The surface covered by this antibody Fv combines an exposed loop with neighbouring helices, where nonpolar patches lie among polar and charged side chains. It belongs to the propanediol utilization transcriptional activator of Enterobacteriaceae.

Target sequence: MISASTLNSELINKIAQDFAQATSLAVVVVNIHGDEISELFNFTPFCQLMRQHPEHSGRCRMSDRCGGLEASKKDQLCIYRCHAGLTDFSIPLVIAGHLVGFVLCGQVRLSNDVELVDILNVDDRWRTIRRWSRRFAMCRRWTIRGLSLRRIC

Starting binder: VH: EVQLVQSGAEVKKPGSSVKVSCKASGGFSNSNLLSWVRQAPGQGLEWMGGIFINNGETNYAQKFQGRVTITADESTSTAYMELSSLRSEDTAVYYCARNNMAGSYDDRNPASWGQGTLVTVSS VL: NFMLTQPHSVSESPGKTVTISCTRSSGSIPSFYIYWYQQRPGSAPTTVIYRNDKRFSGVPDRFSGSIDSSSNSASLTISGLKTEDEADYYCQSFDSQPFSMVFGGGTKLTVL

Computed backbone of the complex, before any changes:
């Protein structure tokens, strides 16, 4: 027998997985407080390594929280830059009429210059470290038009 | 729960190669690092290299660069380590180890180990 | 690359507290998470502490991990020591230049 909490987790992970498959982007779902409530999909080695560094891991989680809260304030898709300089966007996730949280999607480098909301101060000290800089360059490049077309449920 | 099950013990001659397998019974996660770590008799743990499941990126310890090859087969949820040009000092237990590199707040299995595979190199 | 240095052996009586140190040779200990593994004779390692101070499922709460930036070290502390705690203990971290896993040399804990 599947409990209600187990069923919700299964559904949230399925949504994140399907979104990641459809977009080919990194995806995670956060709750209304910005806490991650799904597995992480399509996270690159760059972001995986960031999450093994306590200081950067904390900033990654704060960026996710702020991205979700910013989308909630605007009641619409929010495009933002994380502390490491990658671009993400957040989409409200509504299930059965209730706001469950946000789908956070991205980890891309923008190919065009647009003004984005900096959720946290961007910290690019890592750019002087050759292996981190190379892994950052392996992240996908996107044009902002592509981001606006990626709302899939 | 993910269990890592490795292939059986092997006896090899110097100069030959060995290939050890590691099967993840619940499958690999996209955010996993799969490493190979060896332990010579009476010695500590020594990292040989690893593979990021996300994109197949491999990293090898300098000591083994050129002799070790690590691969993964997503269809069978199995990783492999091949060590060539074996010498007597390669006699060791070889472990696979899995780390969940993404580190969510609900991380139930952050690191796990296979049972080990004894490789004996003798003339 | 950096090294993680552990004492070769430590011993203590049942019921007492033991601390096993793990000192980073260069760079800063808070840079990457520290993991602690227990290995009993003839067995594979098992996870005790992950991400500096988090206990793995099923590990007794008498096991704890900590970081001390002033001594550039991590510590595994075992209180209420039991004979079943007799094992080898390894600390481990990551390095990004180049990417690698770094293991401490291991500490043999004897419970007298």
């Amino acid at each position: 027998m599947i409990s209600a909490s187990t069923l919700n987790s299964e559904l949230i992970n399925k949504i994140a997985q399907d979104f990641a498959q459809a977009t080919s982007l990194a995806v995670v779902v956060v709750n209304i407080h910005g806490d991650e409530i799904s597995e992480l999909f399509n996270f690159t080695p760059f972001c995986q390594l960031m999450r093994q560094h306590p200081e950067h891991s904390g900033r990654c989680r704060m960026s996710d929280r702020c991205g979700g809260l910013e989308a909630s304030k605007k009641d619409q898709l929010c495009i933002y830059r994380c502390h490491a300089g990658l671009t993400d966007f957040s989409i409200p996730l509504v299930i059965a009429g209730h706001l469950v949280g946000f789908v956070l999607c991205g980890q891309v480098r923008l190919s065009n210059d647009v003004e984005l909301v900096d959720i946290l101060n961007v910290d690019d000290r890592w750019r002087t470290i050759r292996r981190w800089s190379r892994r950052f360059a392996m992240c996908r490049r996107w044009t902002i038009r592509g981001l606006s077309l990626r709302r899939i449920c | 729960e993910v269990q890592l099950v490795q292939s059986g013990a092997e006896v090899k001659k110097p100069g030959s190669s060995v290939k050890v397998s590691c099967k993840a019974s619940g499958g690999f996660s996209n955010s996993n690092l799969l490493s190979w770590v060896r332990q010579a008799p009476g010695q500590g743990l020594e990292w040989m290299g690893g593979i990021f499941i996300n994109n197949g990126e491999t990293n090898y310890a300098q000591k083994f660069q050129g002799r070790v090859t690590i691969t993964a087969d997503e269809s069978t949820s199995t990783a492999y380590m091949e060590l060539s040009s074996l010498r007597s000092e390669d006699t060791a237990v070889y472990y696979c180890a899995r780390n969940n590199m993404a580190g969510s707040y609900d991380d139930r299995n952050p690191a796990s180990w296979g049972q080990g595979t004894l490789v004996t190199v003798s003339s | 690359n950096f090294m993680l240095t552990q004492p070769h052996s430590v011993s203590e009586s049942p019921g007492k507290t033991v601390t096993i140190s793990c000192t980073r040779s260069s760079g800063s200990i808070p840079s990457f998470y520290i993991y602690w593994y227990q290995q009993r004779p003839g067995s594979a390692p098992t996870t005790v502490i992950y991400r500096n101070d988090k206990r793995f499922s099923g590990v007794p709460d008498r096991f704890s991990g900590s970081i001390d930036s002033s001594s550039n070290s991590a510590s595994l502390t075992i209180s209420g020591l039991k004979t079943e705690d007799e094992a080898d203990y390894y600390c481990q971290s990551f390095d990004s230049q180049p990417f690698s896993m770094v293991f401490g040399g291991g500490t043999k804990l004897t419970v007298l």

None of these binders has been made or assayed; structures and binding outcomes alike are computed. Numbering runs sequentially along each chain, not by an antibody scheme. Each variant is compared with its parent sequence, the best design so far.

Q: Light-chain Phe32 rests against target Gln52, His53 and Trp132. Is the Phe32Gly variant predicted to bind more tightly than the parent sequence?

A: No, far less tightly. No reliable pose emerges, plausibly because glycine leaves nothing to fill the space between those target side chains.

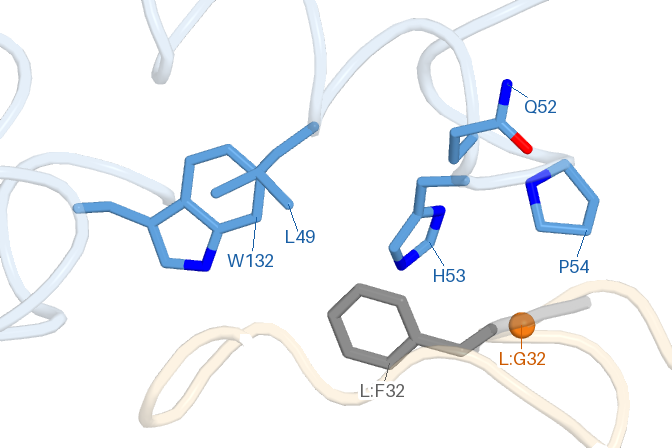
Light-chain Phe32Gly, with the old side chain in gray, the new residue in orange and target residues including Gln52, His53 and Trp132 in blue. The close-ups each come from a single predicted structure, whose polar contacts are dashed; only those that persist from model to model count as bonds in the text.

Q: Heavy-chain Asn54 hydrogen-bonds to the target Phe43 backbone and touches Pro45, while heavy-chain Ala102 meets target Leu40. Does Asn54Ser/Ala102Gln sacrifice binding strength?

A: No, predicted strength improves, and both replacements are carried forward. The serine keeps the backbone bond and adds one to target Gln48. The glutamine retains the Leu40 contact and bonds to target Glu36 and the Ser38 backbone. These polar links probably help, though neither replacement can be credited alone.

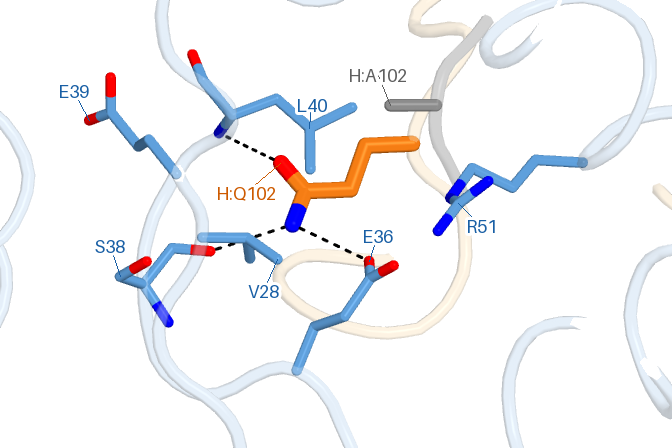
Heavy-chain Ala102Gln beside target Glu36, Ser38 and Leu40.

Q: Light-chain Ser96 lies against target Trp132. Is the Ser96Ile variant a stronger or weaker binder than the parent sequence?

A: Stronger, by prediction, and it becomes the parent sequence. Isoleucine nestles among target Phe46, Leu49, Arg131, Trp132 and Arg135, its backbone bonding to Arg135. Light-chain Asp95 and Gln97 gain polar links to these arginines. The branched nonpolar side chain probably fills a hollow and steadies its loop.

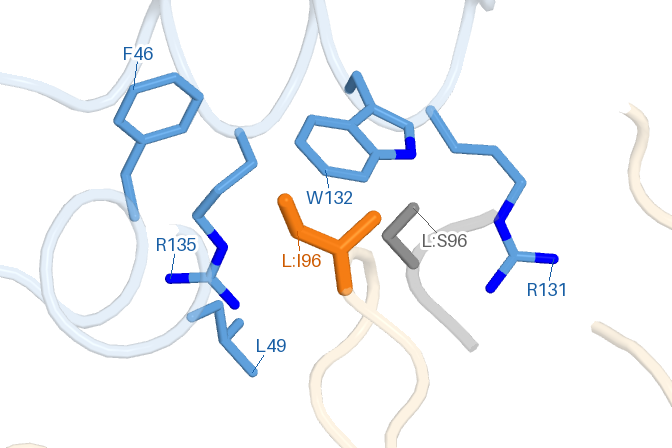
Light-chain Ser96Ile among target Phe46, Leu49, Arg131, Trp132 and Arg135.

Q: Heavy-chain Asn30 contacts target Glu39 and Phe41. Light-chain Ser31 bonds through its backbone to target His53, and light-chain Gln97 engages target Arg131, Arg134 and Arg135. What is the expected outcome of heavy-chain Asn30Phe with light-chain Ser31Ile/Gln97Trp?

A: Probably greatly diminished binding. Phenylalanine keeps only target Phe41, tryptophan keeps only Arg135, and isoleucine merely grazes the surface. Lost hydrogen bonds, along with lost salt bridges to target Arg131 and Arg135, may explain the drop.

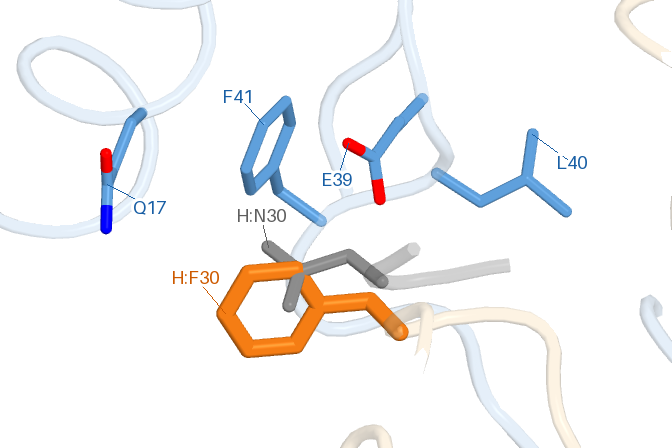
Heavy-chain Asn30Phe near target Glu39 and Phe41.

Q: Heavy-chain Gln102 bonds to target Glu36 and Ser38, and light-chain Phe99 leans on target Leu49. Does heavy-chain Gln102Ala with light-chain Phe99Leu tighten binding?

A: No, predicted binding loosens. Alanine touches target Gln48 and Arg51 without the glutamine's bonds, leucine hardly reaches Leu49, and light-chain hydrogen bonds to target Arg135 disappear. Either replacement could be responsible.

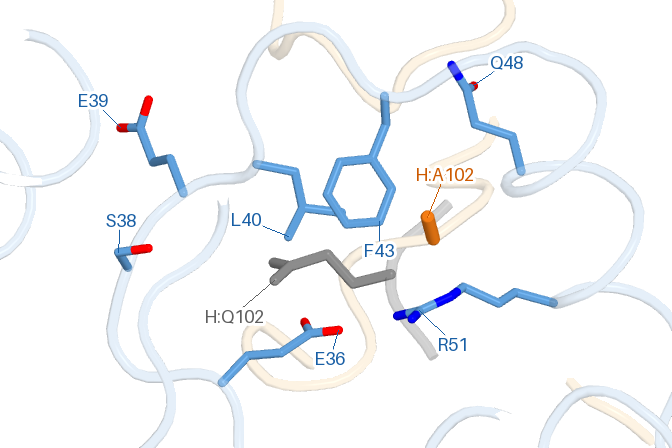
Heavy-chain Gln102Ala with target Glu36, Ser38, Gln48 and Arg51.

Q: Heavy-chain Ser104 touches target Asp35, light-chain Tyr35 bonds to target Gln52, and light-chain Phe99 meets target Leu49. Does heavy-chain Ser104Tyr with light-chain Tyr35Glu/Phe99Leu sacrifice strength?

A: Yes, modelled strength falls. The new tyrosine and leucine keep their predecessors' partners, but glutamate finds no lasting contact. Light-chain Asp95 also loses its salt bridge to target Arg131, which may contribute.

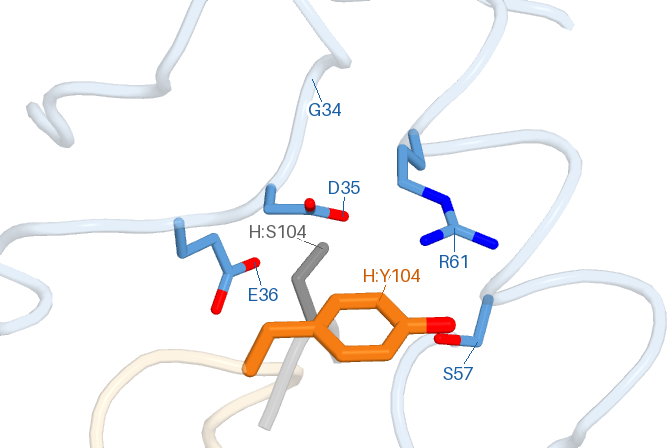
Heavy-chain Ser104Tyr beside target Asp35 and Glu36.

Q: Heavy-chain Asn30 contacts target Glu39 and Phe41, and heavy-chain Ser104 sits by target Asp35. Is the Asn30Ile/Ser104His variant stronger or weaker?

A: It is predicted to be weaker. Histidine bonds to target Ser57, but isoleucine holds only Phe41. Losing Glu39 and the light-chain hydrogen bonds to target Arg135 may outweigh the gain.

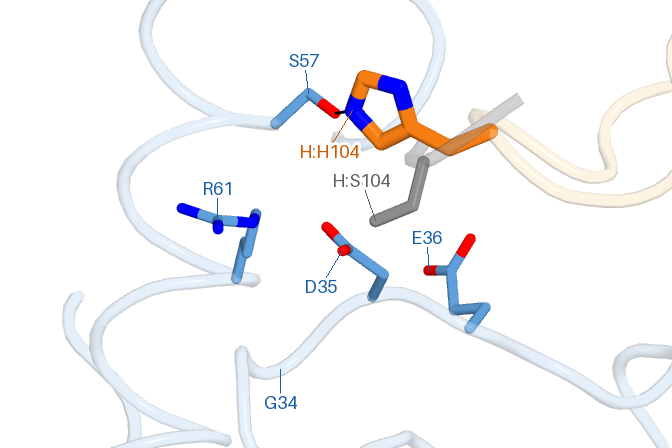
Heavy-chain Ser104His with target Asp35 and Ser57.

Q: Light-chain Phe99 presses against target Leu49. What is expected from Phe99Leu alone?

A: Probably diminished binding. Leucine still reaches Leu49, but light-chain Gln97 loses its bonds to target Arg131 and Arg135. The aromatic ring may brace this loop, so its loss could also have burdened the earlier combinations containing Phe99Leu.

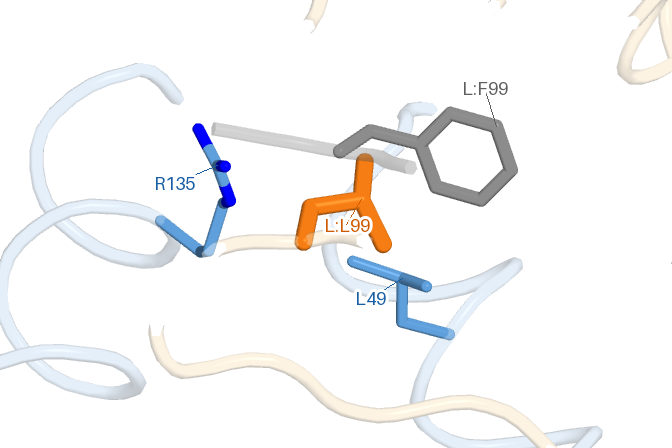
Light-chain Phe99Leu near target Leu49 and Arg135.

Q: Heavy-chain Ser31 bonds to the target Leu40 backbone, heavy-chain Glu57 touches target Pro45 and pairs with Arg135, and light-chain Ser28 brushes target Ile129. Does heavy-chain Ser31Ile/Glu57Tyr with light-chain Ser28Val bind more tightly?

A: No, less tightly, as modelled. Isoleucine meets target Leu40 and Gln48, tyrosine meets Pro45, Phe136 and Met138, and valine has no stable partner. The added packing apparently cannot repay the lost hydrogen bond and salt bridge.

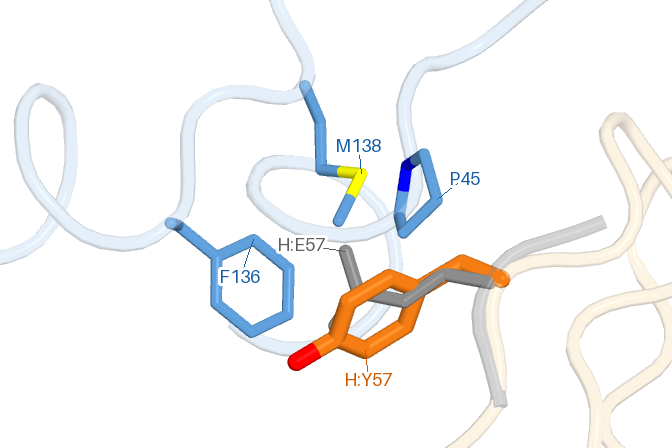
Heavy-chain Glu57Tyr by target Pro45, Phe136 and Met138, with the old binder overlaid on the new pose.

Q: Light-chain Phe94 sits against target Leu49 and Gln52. Does Phe94Trp cost binding strength?

A: Yes, the predicted loss is large. Tryptophan keeps both partners, but light-chain Asp95 and Ile96 lose links to target Arg131 and Arg135. The larger ring probably displaces its neighbours.

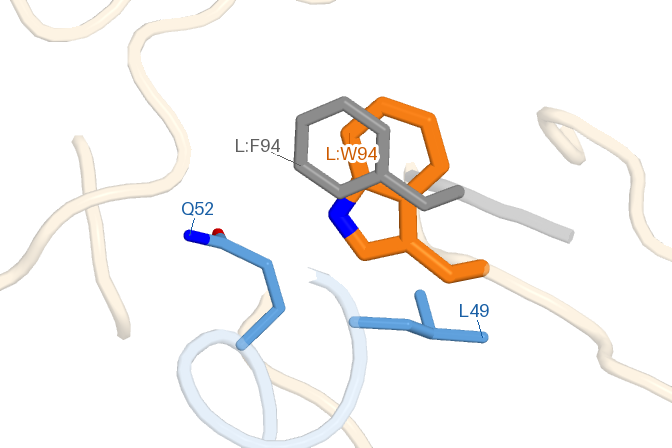
Light-chain Phe94Trp against target Leu49 and Gln52.

Q: Heavy-chain Gln102 bonds to target Glu36 and Ser38 and touches Leu40. Does Gln102Trp make a stronger or weaker binder?

A: A much weaker one, by prediction. Tryptophan keeps target Glu36 and Leu40 and adds Arg51, but drops the Ser38 bond. These contacts hardly explain so large a loss; the ring may be too bulky here.

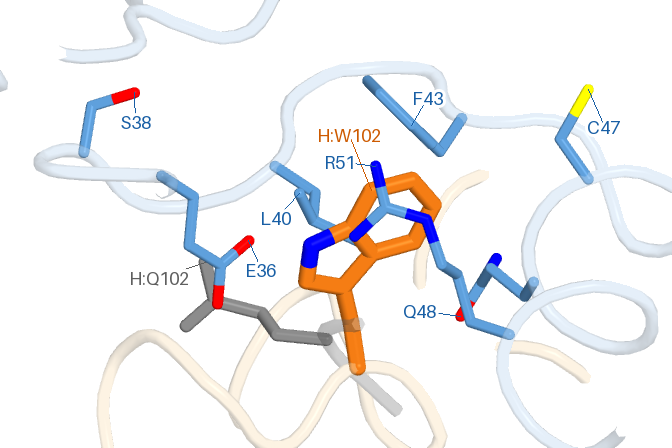
Heavy-chain Gln102Trp among target Glu36, Ser38, Leu40 and Arg51.

Q: Heavy-chain Asn55 lies along target Asn42 and Phe43. What outcome is expected for Asn55Trp?

A: Probably reduced binding. Tryptophan extends over target Thr44 and Pro45 too, but heavy-chain Ser54 loses its bond to target Phe43, and some light-chain contacts with target Arg131 and Trp132 vanish. Accommodating the ring may shift the whole binder.

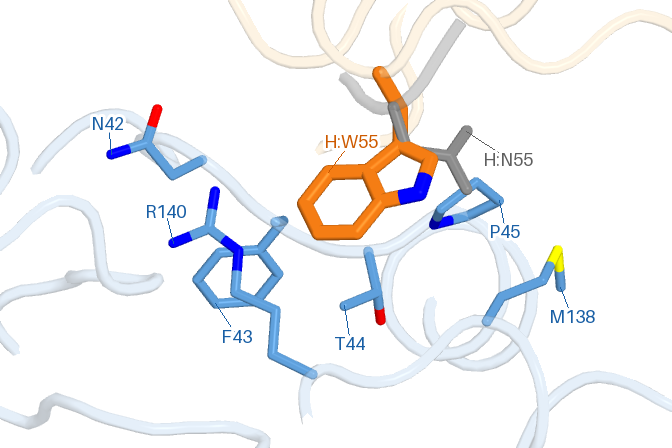
Heavy-chain Asn55Trp along target Asn42 to Pro45, with the old binder overlaid on the new pose.

Q: Heavy-chain Ser31 and Ser54 bond to the target loop's backbone, while light-chain Tyr33 covers target Gln52, His53 and Pro54. Does heavy-chain Ser31Leu/Ser54Ile with light-chain Tyr33Ser bind more tightly than the parent sequence?

A: No, predicted binding is far looser, and its placement is too uncertain to assign contacts. Removing small hydrogen-bonding side chains and an aromatic ring together probably undermines the grip of both chains.

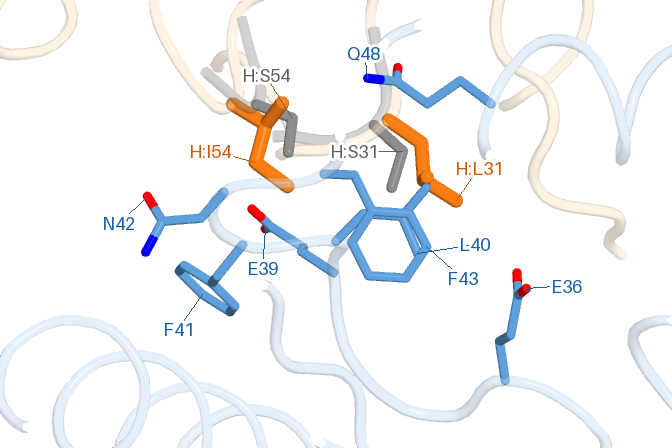
Heavy-chain Ser31Leu/Ser54Ile near target Leu40, Asn42 and Phe43, with the variant overlaid on the parent's pose.

Q: Light-chain Pro30 skims target His53, light-chain Ser31 bonds to it through the backbone, and light-chain Gln97 engages target Arg131, Arg134 and Arg135. Does Pro30Gly/Ser31Glu/Gln97Asp sacrifice strength?

A: Yes, computed strength declines. Glutamate forms a salt bridge with target Arg131 and aspartate with Arg134, yet contacts with His53 and Arg135 are lost, and light-chain Arg24 ends up near target Arg131, a like charge. These costs may exceed the value of the new pairs.

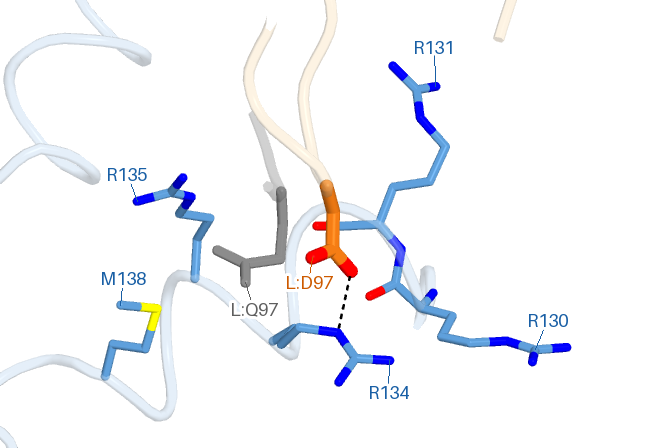
Light-chain Gln97Asp beside target Arg131, Arg134 and Arg135.

Q: Heavy-chain Gln102 bonds to target Glu36 and Ser38, the heavy-chain Gly103 backbone to target Glu36, and light-chain Tyr35 to target Gln52. Is heavy-chain Gln102Ala/Gly103Val with light-chain Tyr35Thr stronger or weaker than the parent sequence?

A: Stronger, as predicted, and all three replacements are kept. Alanine touches target Leu40, valine keeps the backbone bond and reaches target Arg51, and threonine makes no consistent contact. The backbones of heavy-chain Ser104 and Tyr105 now bond to target Glu36. A better-seated loop may offset the lost side-chain bonds, though no replacement is isolated.

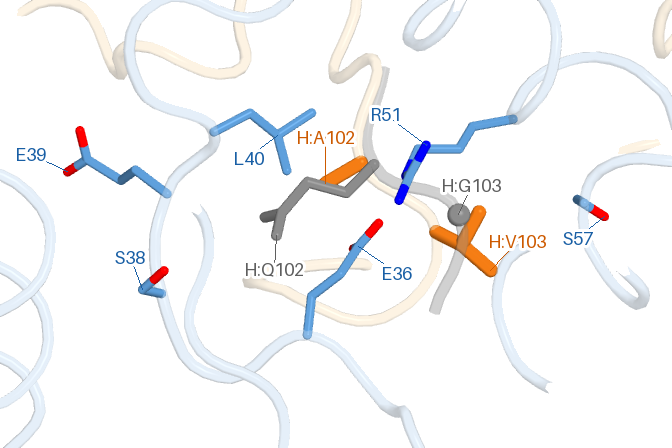
Heavy-chain Gln102Ala/Gly103Val with target Glu36, Leu40 and Arg51.

This last variant is the best overall, predicted to bind far better than the start, with a confidently modelled interface. It carries heavy-chain Asn54Ser/Gly103Val and light-chain Tyr35Thr/Ser96Ile, with heavy-chain position 102 back at alanine.

Final binder: VH: EVQLVQSGAEVKKPGSSVKVSCKASGGFSNSNLLSWVRQAPGQGLEWMGGIFISNGETNYAQKFQGRVTITADESTSTAYMELSSLRSEDTAVYYCARNNMAVSYDDRNPASWGQGTLVTVSS VL: NFMLTQPHSVSESPGKTVTISCTRSSGSIPSFYITWYQQRPGSAPTTVIYRNDKRFSGVPDRFSGSIDSSSNSASLTISGLKTEDEADYYCQSFDIQPFSMVFGGGTKLTVL

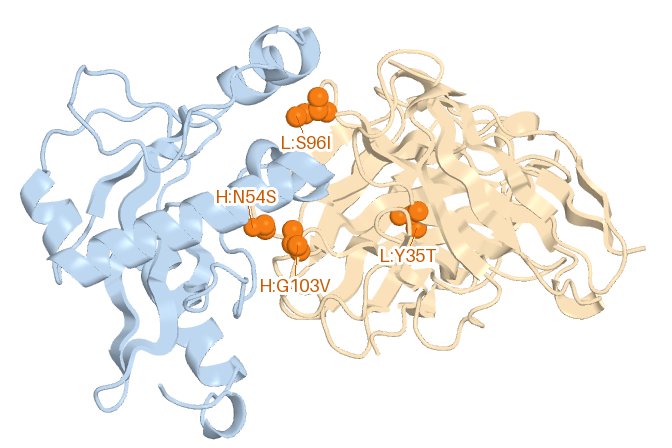
The final complex, with the target pale blue, the binder pale orange and side chains differing from the start as orange spheres.

On the target's helices, around Leu49, Gln52 and Trp132, the predictions favor closely fitted nonpolar and aromatic side chains: light-chain Phe32, Phe94, Ile96 and Phe99, and less certainly Tyr33. Beside them, light-chain Asp95 and Gln97 and heavy-chain Glu57 supply acidic and polar partners for target Arg131 and Arg135.

Along the target loop from Glu36 to Phe43, they favor small hydrogen-bonding residues at heavy-chain positions 30, 31 and 54, and compact ones at 102 and 103, although this evidence comes mostly from combined replacements. They disfavor shrinking light-chain Phe32 or Phe99, placing tryptophan at light-chain 94 or heavy-chain 55 or 102, and adding packing or charge pairs at the expense of the existing links to the target's arginines.